The starting design is a nanobody that sits against a bacterial protein of the nuclear transport factor 2 family, gripping it mainly with CDR3, the third of its binding loops. Every structure and binding outcome described here is computed, not measured. Residues are numbered sequentially along each chain, not by an antibody scheme.

Target sequence: MKLKTILTLAVLCFTLTSVTTAQQSDDHEAVRQAVLDYVEGIYEVQPDRIERSVSRELAKVGYWREKDGGTYSESRMSFEQLVEVAKNWNKKGRVDPKTALKEVVIYEIVDQTATVKLRAHWGIDYMHLAKKEGKWLIMNVLWQSPPPQDVK

Starting nanobody: QVQLVESGGGLVQAGGSLRLSCAASGFTKKIEVMAWFRRAPGKEREFVAAINLRLGSTYYADSVKGRFTISRDHAKNTVSLQMNSLRPEDTAVYYCAALKYIMPTSYLIDLVSYWGQGTRVTVSA

Computed backbone of the complex, before any changes:
């Protein structure tokens, strides 16, 4: 192989890698922002952030208990009900938005879909997101109240 | 206009039973949950029990599990709280509440759409 052929192939590989890396970086920020809009929208009483980050066909199922050792209860929530939660949940300021837990872990983004874990004041939310018309939207939430005290 | 009217409060000896009722009128289809809260003297309102009107699922505070039963009258929007094995600590004003959705019980008080005026329950030693 001639040197020019080797150099051309190396440059092409570098440009493809750079474009893919930039696109994934943009997607990571967009996915993170959608999850932040969800949790901060509730903490800060900003329902418009739910409306822009969550699919109107949301499937949300949760399991909670009052104490360790208690029986879990199940709830199901529609998009419209979640918007109402964002209007009311923290309107009395019982949770300080500046210090409240909002740890976002992106497990994977595979071009069209993503898997995320949110640890928030109310517990742990497992989320799946999809990219729809250029926007990342939360499609479902499977959540629970805080688990028993972790030893680790 | 939504109205919630409680009845059945009174004085009862410890170990006794009482049945509270809440008659609801003026509801739109948006109300999915009926609940009971209580306020003891010097304290804030606390959750007691809830029922999802469509699904029939019931929820209880740990302090009343096994002693209190929330139920719905199938004929009407009437919800009852059967209170058994009453203790002096159950002394409170009991409030009927209506909500648009169910949430973990620690958050319900901030989500109540309509309150009743309350019925007093006194449990003597």
């Amino acid at each position: 192989m001639k040197l020019k052929t080797i150099l051309t192939l190396a440059v092409l590989c570098f440009t493809l890698t750079s474009v893919t890396t930039a696109q994934q970086s943009d997607d990571h920020e967009a996915v993170r922002q959608a999850v932040l809009d969800y949790v901060e929208g509730i903490y800060e009483v900003q329902p418009d952030r739910i409306e822009r980050s969550v699919s109107r066909e949301l499937a949300k199922v949760g399991y909670w208990r009052e104490k360790d050792g208690g029986t879990y209860s199940e709830s199901r929530m529609s998009f419209e009900q979640l918007v109402e939660v964002a209007k009311n949940w923290n309107k009395k300021g019982r949770v300080d938005p500046k210090t409240a837990l909002k740890e976002v872990v992106i497990y994977e983004i595979v071009d069209q879909t993503a898997t995320v874990k949110l640890r928030a004041h109310w517990g742990i939310d497992y989320m799946h997101l999809a990219k729809k018309e250029g926007k990342w939207l939360i499609m479902n939430v499977l959540w629970q109240s805080p688990p028993p005290q972790d030893v680790k | 206009q939504v109205q919630l009217v409680e009845s059945g409060g009174g004085l009862v000896q410890a170990g006794g039973s009482l049945r509270l009722s809440c008659a609801a009128s003026g509801f739109t289809k948006k109300i999915e949950v009926m609940a009971w809260f209580r306020r003891a003297p010097g304290k804030e309102r606390e959750f007691v029990a809830a029922i999802n009107l469509r699904l029939g699922s019931t929820y209880y505070a740990d302090s009343v599990k096994g002693r209190f039963t929330i139920s719905r009258d199938h004929a009407k929007n009437t919800v009852s709280l059967q209170m058994n094995s009453l203790r002096p600590e159950d002394t409170a004003v009991y409030y009927c509440a209506a909500l648009k959705y169910i949430m973990p019980t620690s958050y319900l008080i901030d989500l109540v759409s309509y309150w009743g005026q309350g019925t007093r329950v006194t449990v003597s030693a």

In CDR3, Y101 and L111 lie along a target helix that carries Q81, E84, V85, N88 and W89. The binder's M103, P104 and Y107 cover a largely nonpolar surface that includes target W64, M77, W89, W122 and W143, while its T105 and D110 make polar contacts with target loops. Outside CDR3, binder E32 reaches target Q81, binder Y59 rests on the target's strands, and framework residue D62 touches target E66. Each candidate is made from, and compared with, the best design so far, called the incumbent.

The first change, Y107->D, replaces a binder tyrosine that rests against target W89, H121 and W122. Predicted binding is weaker. The candidate has no reliable pose, but a small, charged aspartate is probably a poor partner for these rings.

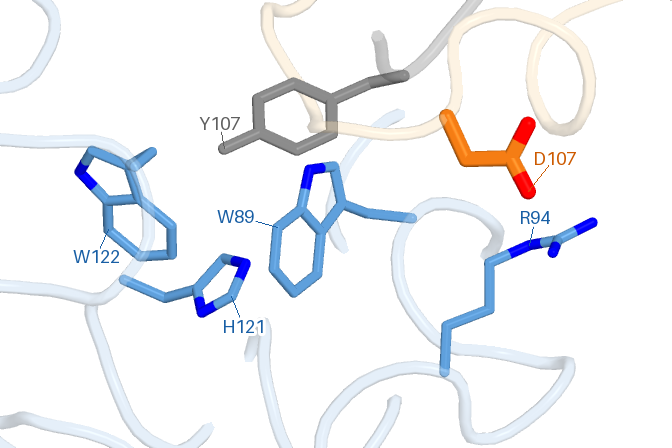
Y107->D is overlaid on the incumbent's pose, with the old side chain gray, the new one orange, and target W89, R94, H121 and W122 blue. Each close-up shows one of several predicted models, with close polar atoms joined by dashes; the text goes by what most predictions agree on, which may be fewer bonds.

Y107->L offers the same three target rings a leucine. This candidate comes out behind in the prediction, and its placement is uncertain. Nonpolar character alone seems insufficient here, perhaps because leucine lacks tyrosine's reach and flat face.

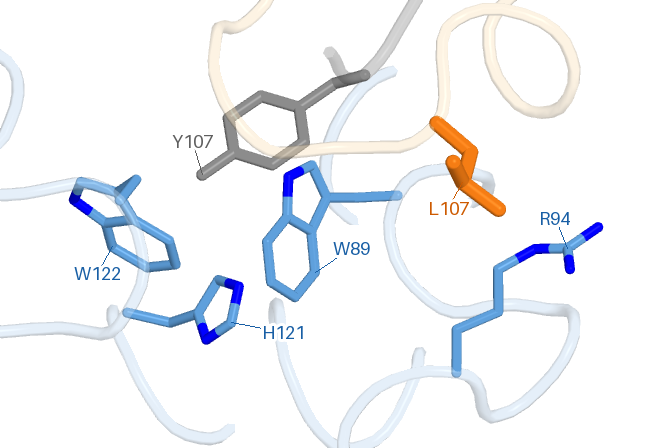
Y107->L is shown with target W89, R94, H121 and W122.

Binder Y101 lies across target Q81, E84 and V85 and hydrogen-bonds to the backbone of E84. With Y101->R, computed binding goes down. No dependable pose emerges, though a flexible, charged arginine may cover the helix poorly even with a glutamate nearby.

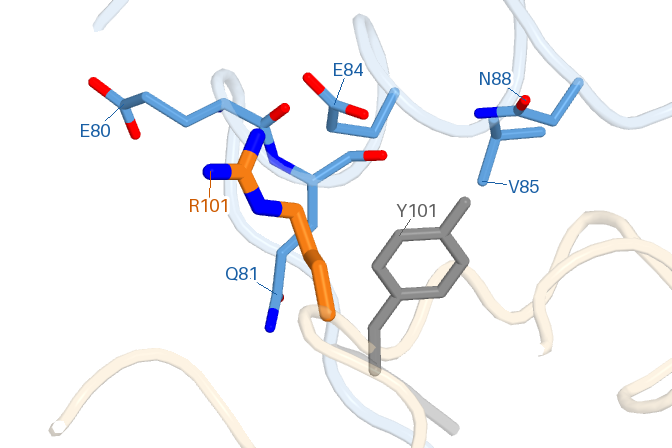
Y101->R is overlaid on the incumbent's pose beside target Q81, E84, V85 and N88.

D110->Q puts a neutral amide where the binder forms salt bridges with target K92 and R94. The modelled interface deteriorates. The glutamine's contacts cannot be assigned, but the loss of charge pairing is a plausible cause.

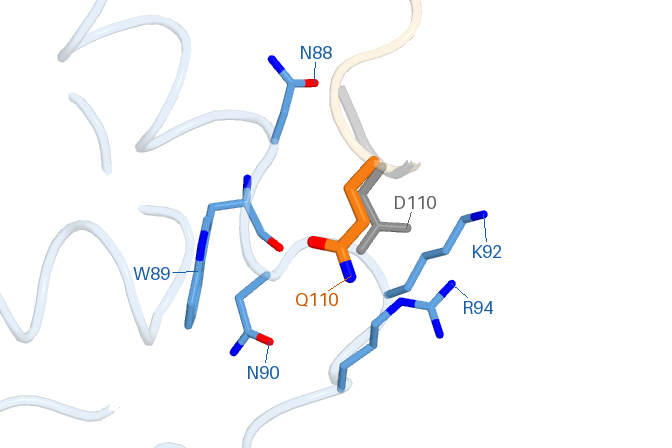
D110->Q is overlaid on the incumbent's pose near target N88, K92 and R94.

Next, P104->L changes the binder proline that nestles against target W64 and W143. Predicted binding is weaker, with no trustworthy pose. Proline restrains the backbone and fits well against aromatic faces, and leucine may give up both advantages.

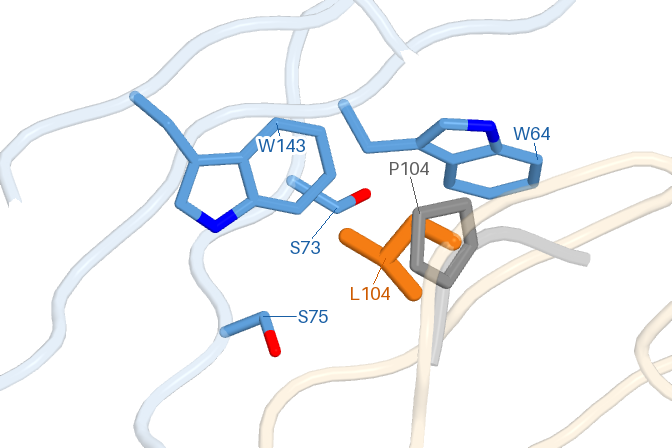
P104->L appears with target W64, S73, S75 and W143.

Binder I102 only grazes target W64, S75 and M77, and I102->V shortens it by one carbon. Computed binding goes up sharply, making this candidate the incumbent. V102 settles against target S75 and hydrogen-bonds to it through its own backbone. Binder Y59 moves its hydrogen bond from the backbone of target E74 to S73, binder D62 gains a salt bridge with target K67, and binder T105 adds a backbone hydrogen bond to target E66, although binder M103 leaves target V85. The smaller side chain probably lets the whole loop seat more closely.

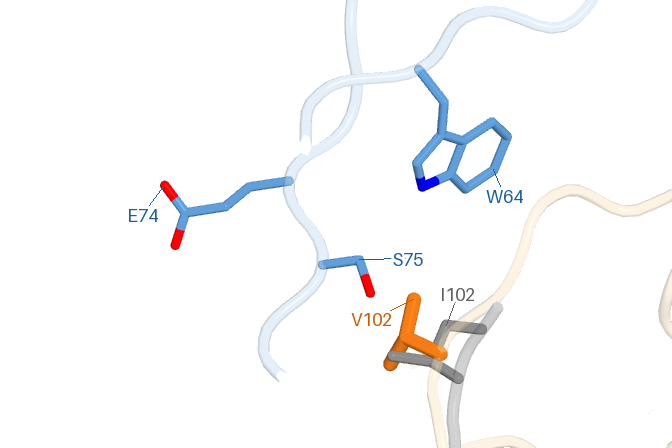
I102->V is shown beside target W64, E74 and S75.

With V102 carried forward, P104->L and D110->I together replace the proline on target W64 and W143 and the aspartate now paired with target R94. The candidate comes out far behind in the prediction and cannot be placed reliably. Both ring packing and charge pairing may suffer, but their shares cannot be separated.

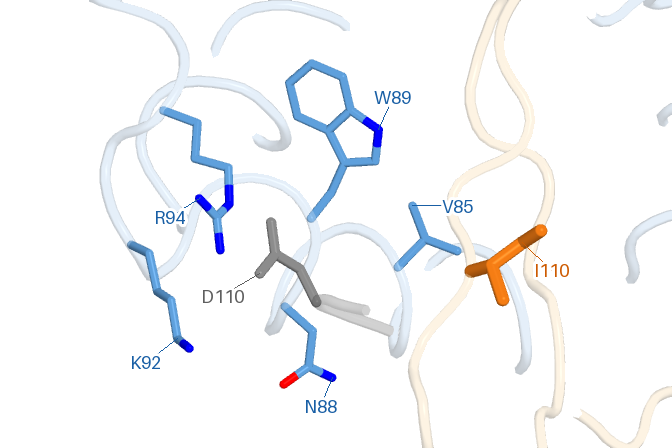
D110->I is overlaid on the incumbent's pose near target N88, W89, K92 and R94.

Binder T105 touches target E66 and hydrogen-bonds to it through both side chain and backbone. T105->V swaps its hydroxyl for a methyl group, and the modelled interface deteriorates. Valine keeps the packing and the backbone bond, which points to the missing hydroxyl bond as the likely cost.

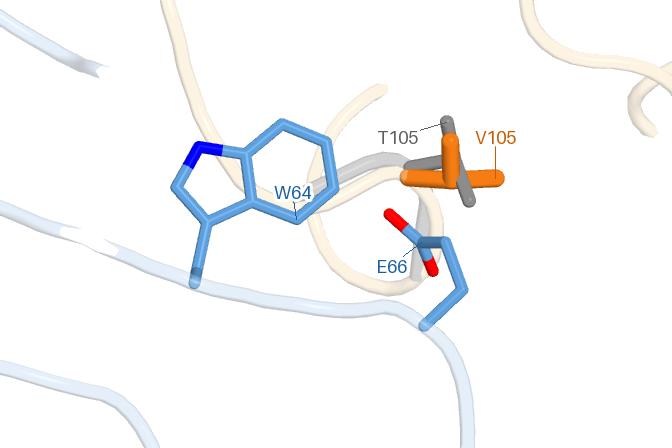
T105->V is shown with target W64 and E66.

In CDR1, E32->D shortens the side chain that hydrogen-bonds to target Q81. Predicted binding is much weaker. The pose is unresolved, but since the charge is unchanged, reach may be what matters.

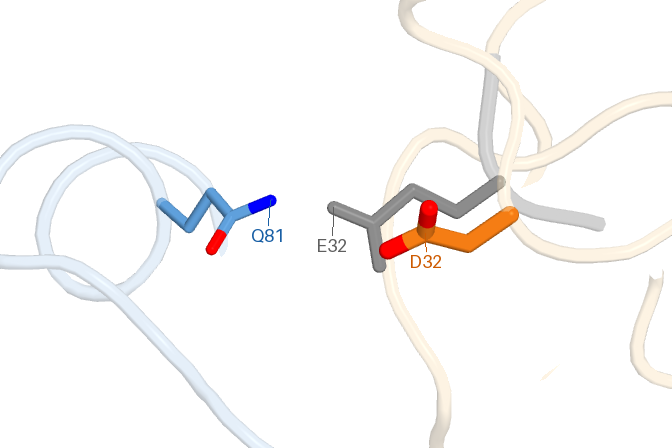
E32->D is shown beside target Q81.

Y107->D is now tried on the incumbent carrying V102, where the tyrosine contacts target W89 and W122. Computed binding goes down steeply, leaving no credible pose. The reseated loop apparently still depends on this ring.

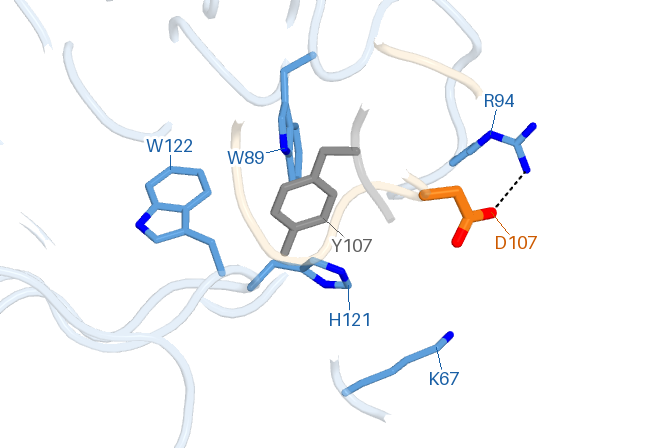
Y107->D appears with target K67, W89, R94, H121 and W122.

E32->T puts a short, neutral residue in place of the binder glutamate bonded to target Q81. The modelled interface deteriorates greatly. T32 makes no lasting contact with the target, and binder Y59 loses its hydrogen bond to target S73. New packing of binder M103 on target V85 and binder T105 on target W64 does not compensate. Like aspartate, threonine may simply be too short.

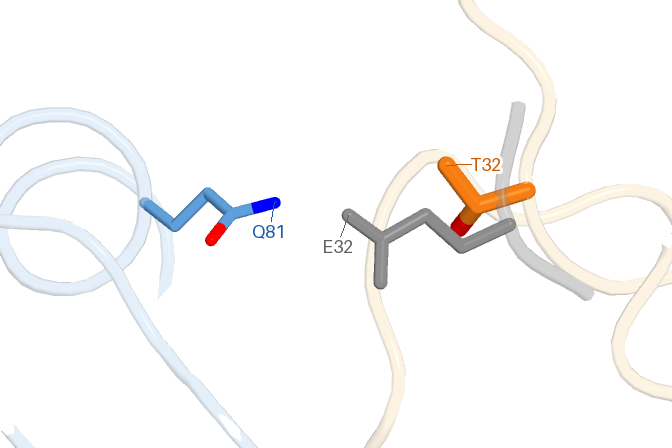
E32->T is shown beside target Q81.

The next candidate combines L55->R, at a CDR2 position with no consistent target contact, and M103->L, where the methionine now only brushes target W64, M77 and W89. It comes out ahead in the prediction, and both changes join the incumbent. L103 fits against target M77 and W143, while R55 lightly touches target E74. In the framework, D62 loses its salt bridge to target K67 and nears the like-charged target D68, which pairs with binder K65. Binder V102 also stops packing against target S75. Snugger nonpolar contact at 103 is a plausible explanation, but neither change is tested alone.

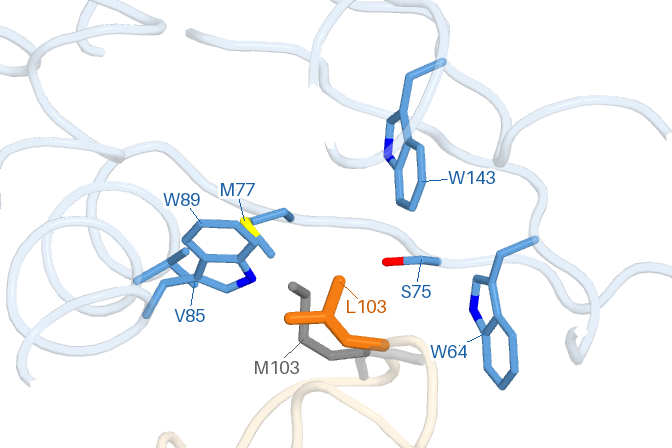
M103->L is shown among target W64, M77, W89 and W143.

V102->D and T105->I alter the binder valine that now rests on target W64 and bonds through its backbone to target S75, along with the threonine bonded to target E66. Predicted binding is far weaker. Contacts remain plentiful: D102 makes backbone hydrogen bonds to target W64 and S75, I105 touches target W64 and E66 with a backbone bond to the latter, and binder R55 bonds to the backbone of target E74. Placing a charge against tryptophan and removing the threonine hydroxyl may together outweigh them.

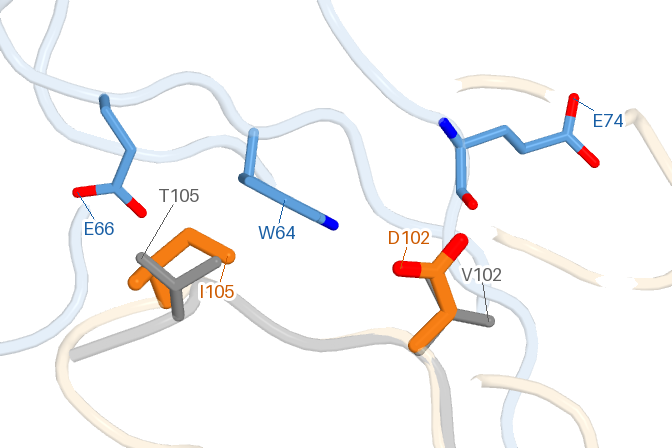
V102->D and T105->I appear with target W64, E66 and E74.

Another pair, T105->D and Y107->H, changes the binder's contact with target E66 and its ring against target W89 and W122. Computed binding goes down a long way, and the geometry is uncertain. Aspartate could repel the glutamate, and histidine could cover the tryptophans less well.

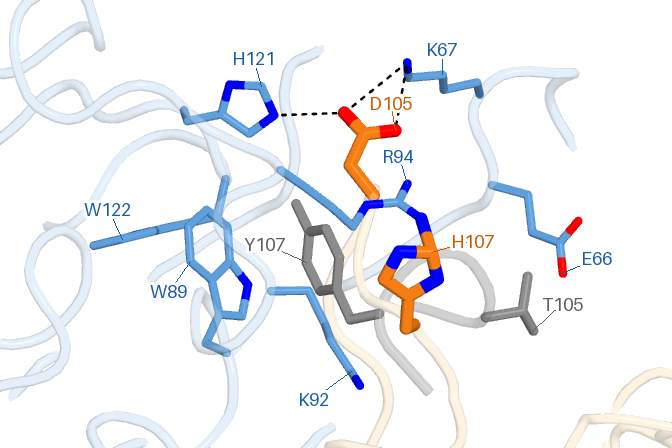
T105->D and Y107->H are shown with target E66, W89, H121 and W122.

Y107->N presents a small, neutral amide where the tyrosine meets target W89 and W122. This candidate falls far behind in the prediction, without a settled pose. Since asparagine is uncharged, the common problem at this position is probably the loss of the large aromatic side chain.

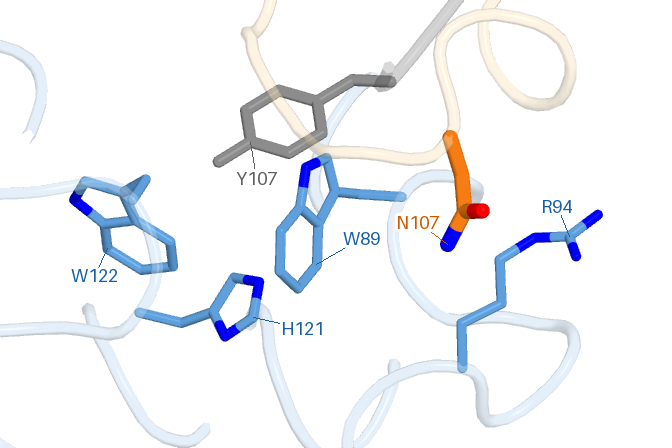
Y107->N is overlaid on the incumbent's pose by target W89, R94, H121 and W122.

Y101->I places a branched, nonpolar side chain where the binder tyrosine lies on target Q81, E84 and V85. The modelled interface improves, and the candidate becomes the incumbent. I101 touches the same three residues, while binder K65 trades its salt bridge with target D68 for proximity to the like-charged target K67, and binder D62 moves away from target D68. These contacts do not clearly explain the gain. Given the arginine result, a compact nonpolar residue may suit this helix best.

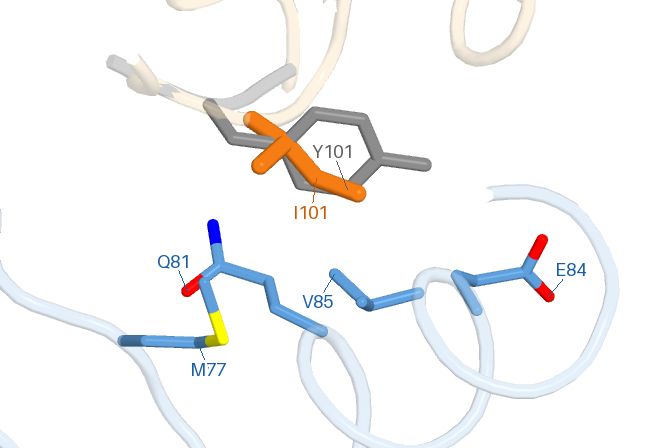
Y101->I is shown against target M77, Q81, E84 and V85.

Binder Y59 rests on target W64 and S73 and hydrogen-bonds to the serine, while binder L103 meets target M77 and W143. With Y59->R and L103->H together, predicted binding is much weaker. No reliable pose shows why, though both changes bring more polar groups onto a largely nonpolar surface.

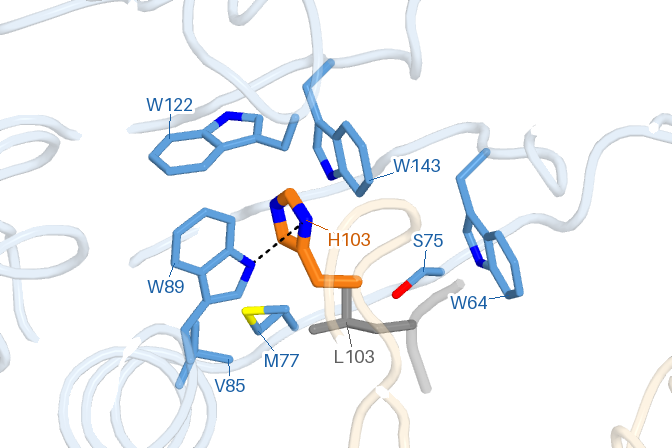
L103->H appears among target W64, M77, W89, W122 and W143.

L103->H alone changes the leucine on target M77 and W143 while keeping binder Y59. The modelled interface deteriorates severely, and the placement is again doubtful. Histidine is thus enough for a large loss, probably because its polar ring suits this patch poorly. The separate effect of Y59->R remains unknown.

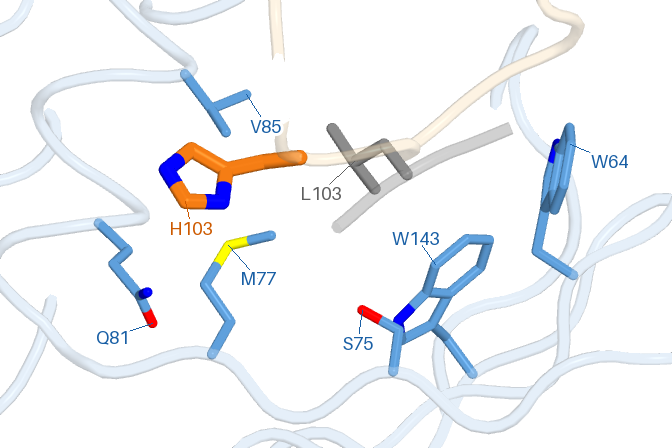
L103->H is shown with target W64, M77, Q81, V85 and W143.

The best design overall carries L55->R, Y101->I, I102->V and M103->L. Its modelled pose is confident, and its predicted binding is far stronger than that of the start.

Final nanobody: QVQLVESGGGLVQAGGSLRLSCAASGFTKKIEVMAWFRRAPGKEREFVAAINLRRGSTYYADSVKGRFTISRDHAKNTVSLQMNSLRPEDTAVYYCAALKIVLPTSYLIDLVSYWGQGTRVTVSA

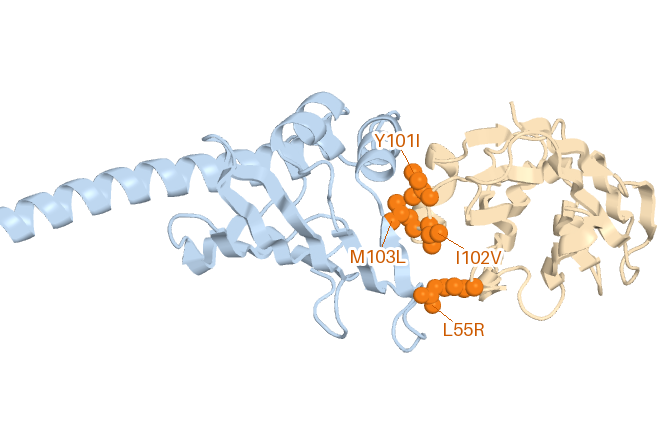
The whole final complex is shown with the target pale blue, the binder pale orange, and the side chains that differ from the start as orange spheres.

Against this target, the predictions favor a CDR3 with a compact nonpolar core: isoleucine at 101 on the target helix, valine at 102 with its backbone bonded to target S75, leucine at 103 on target M77 and W143, and proline at 104 on target W64 and W143. At binder position 107 they prefer tyrosine, lying on target W89 and W122, to every replacement tried.

Around that core, they favor threonine at 105 for its hydroxyl bond to target E66, aspartate at 110 opposite target R94, and glutamate at 32, although in the final model target Q81 bonds to the backbone of binder K100 instead. That model also has binder Y59 on target W64 and S73, binder R55 paired with target E74, and binder L111 on target N88 and W89, none of them tested in isolation. The predictions argue against putting charged or polar side chains into the nonpolar core, shortening binder residues 32 or 107, and removing the hydroxyl at 105 or the charge at 110.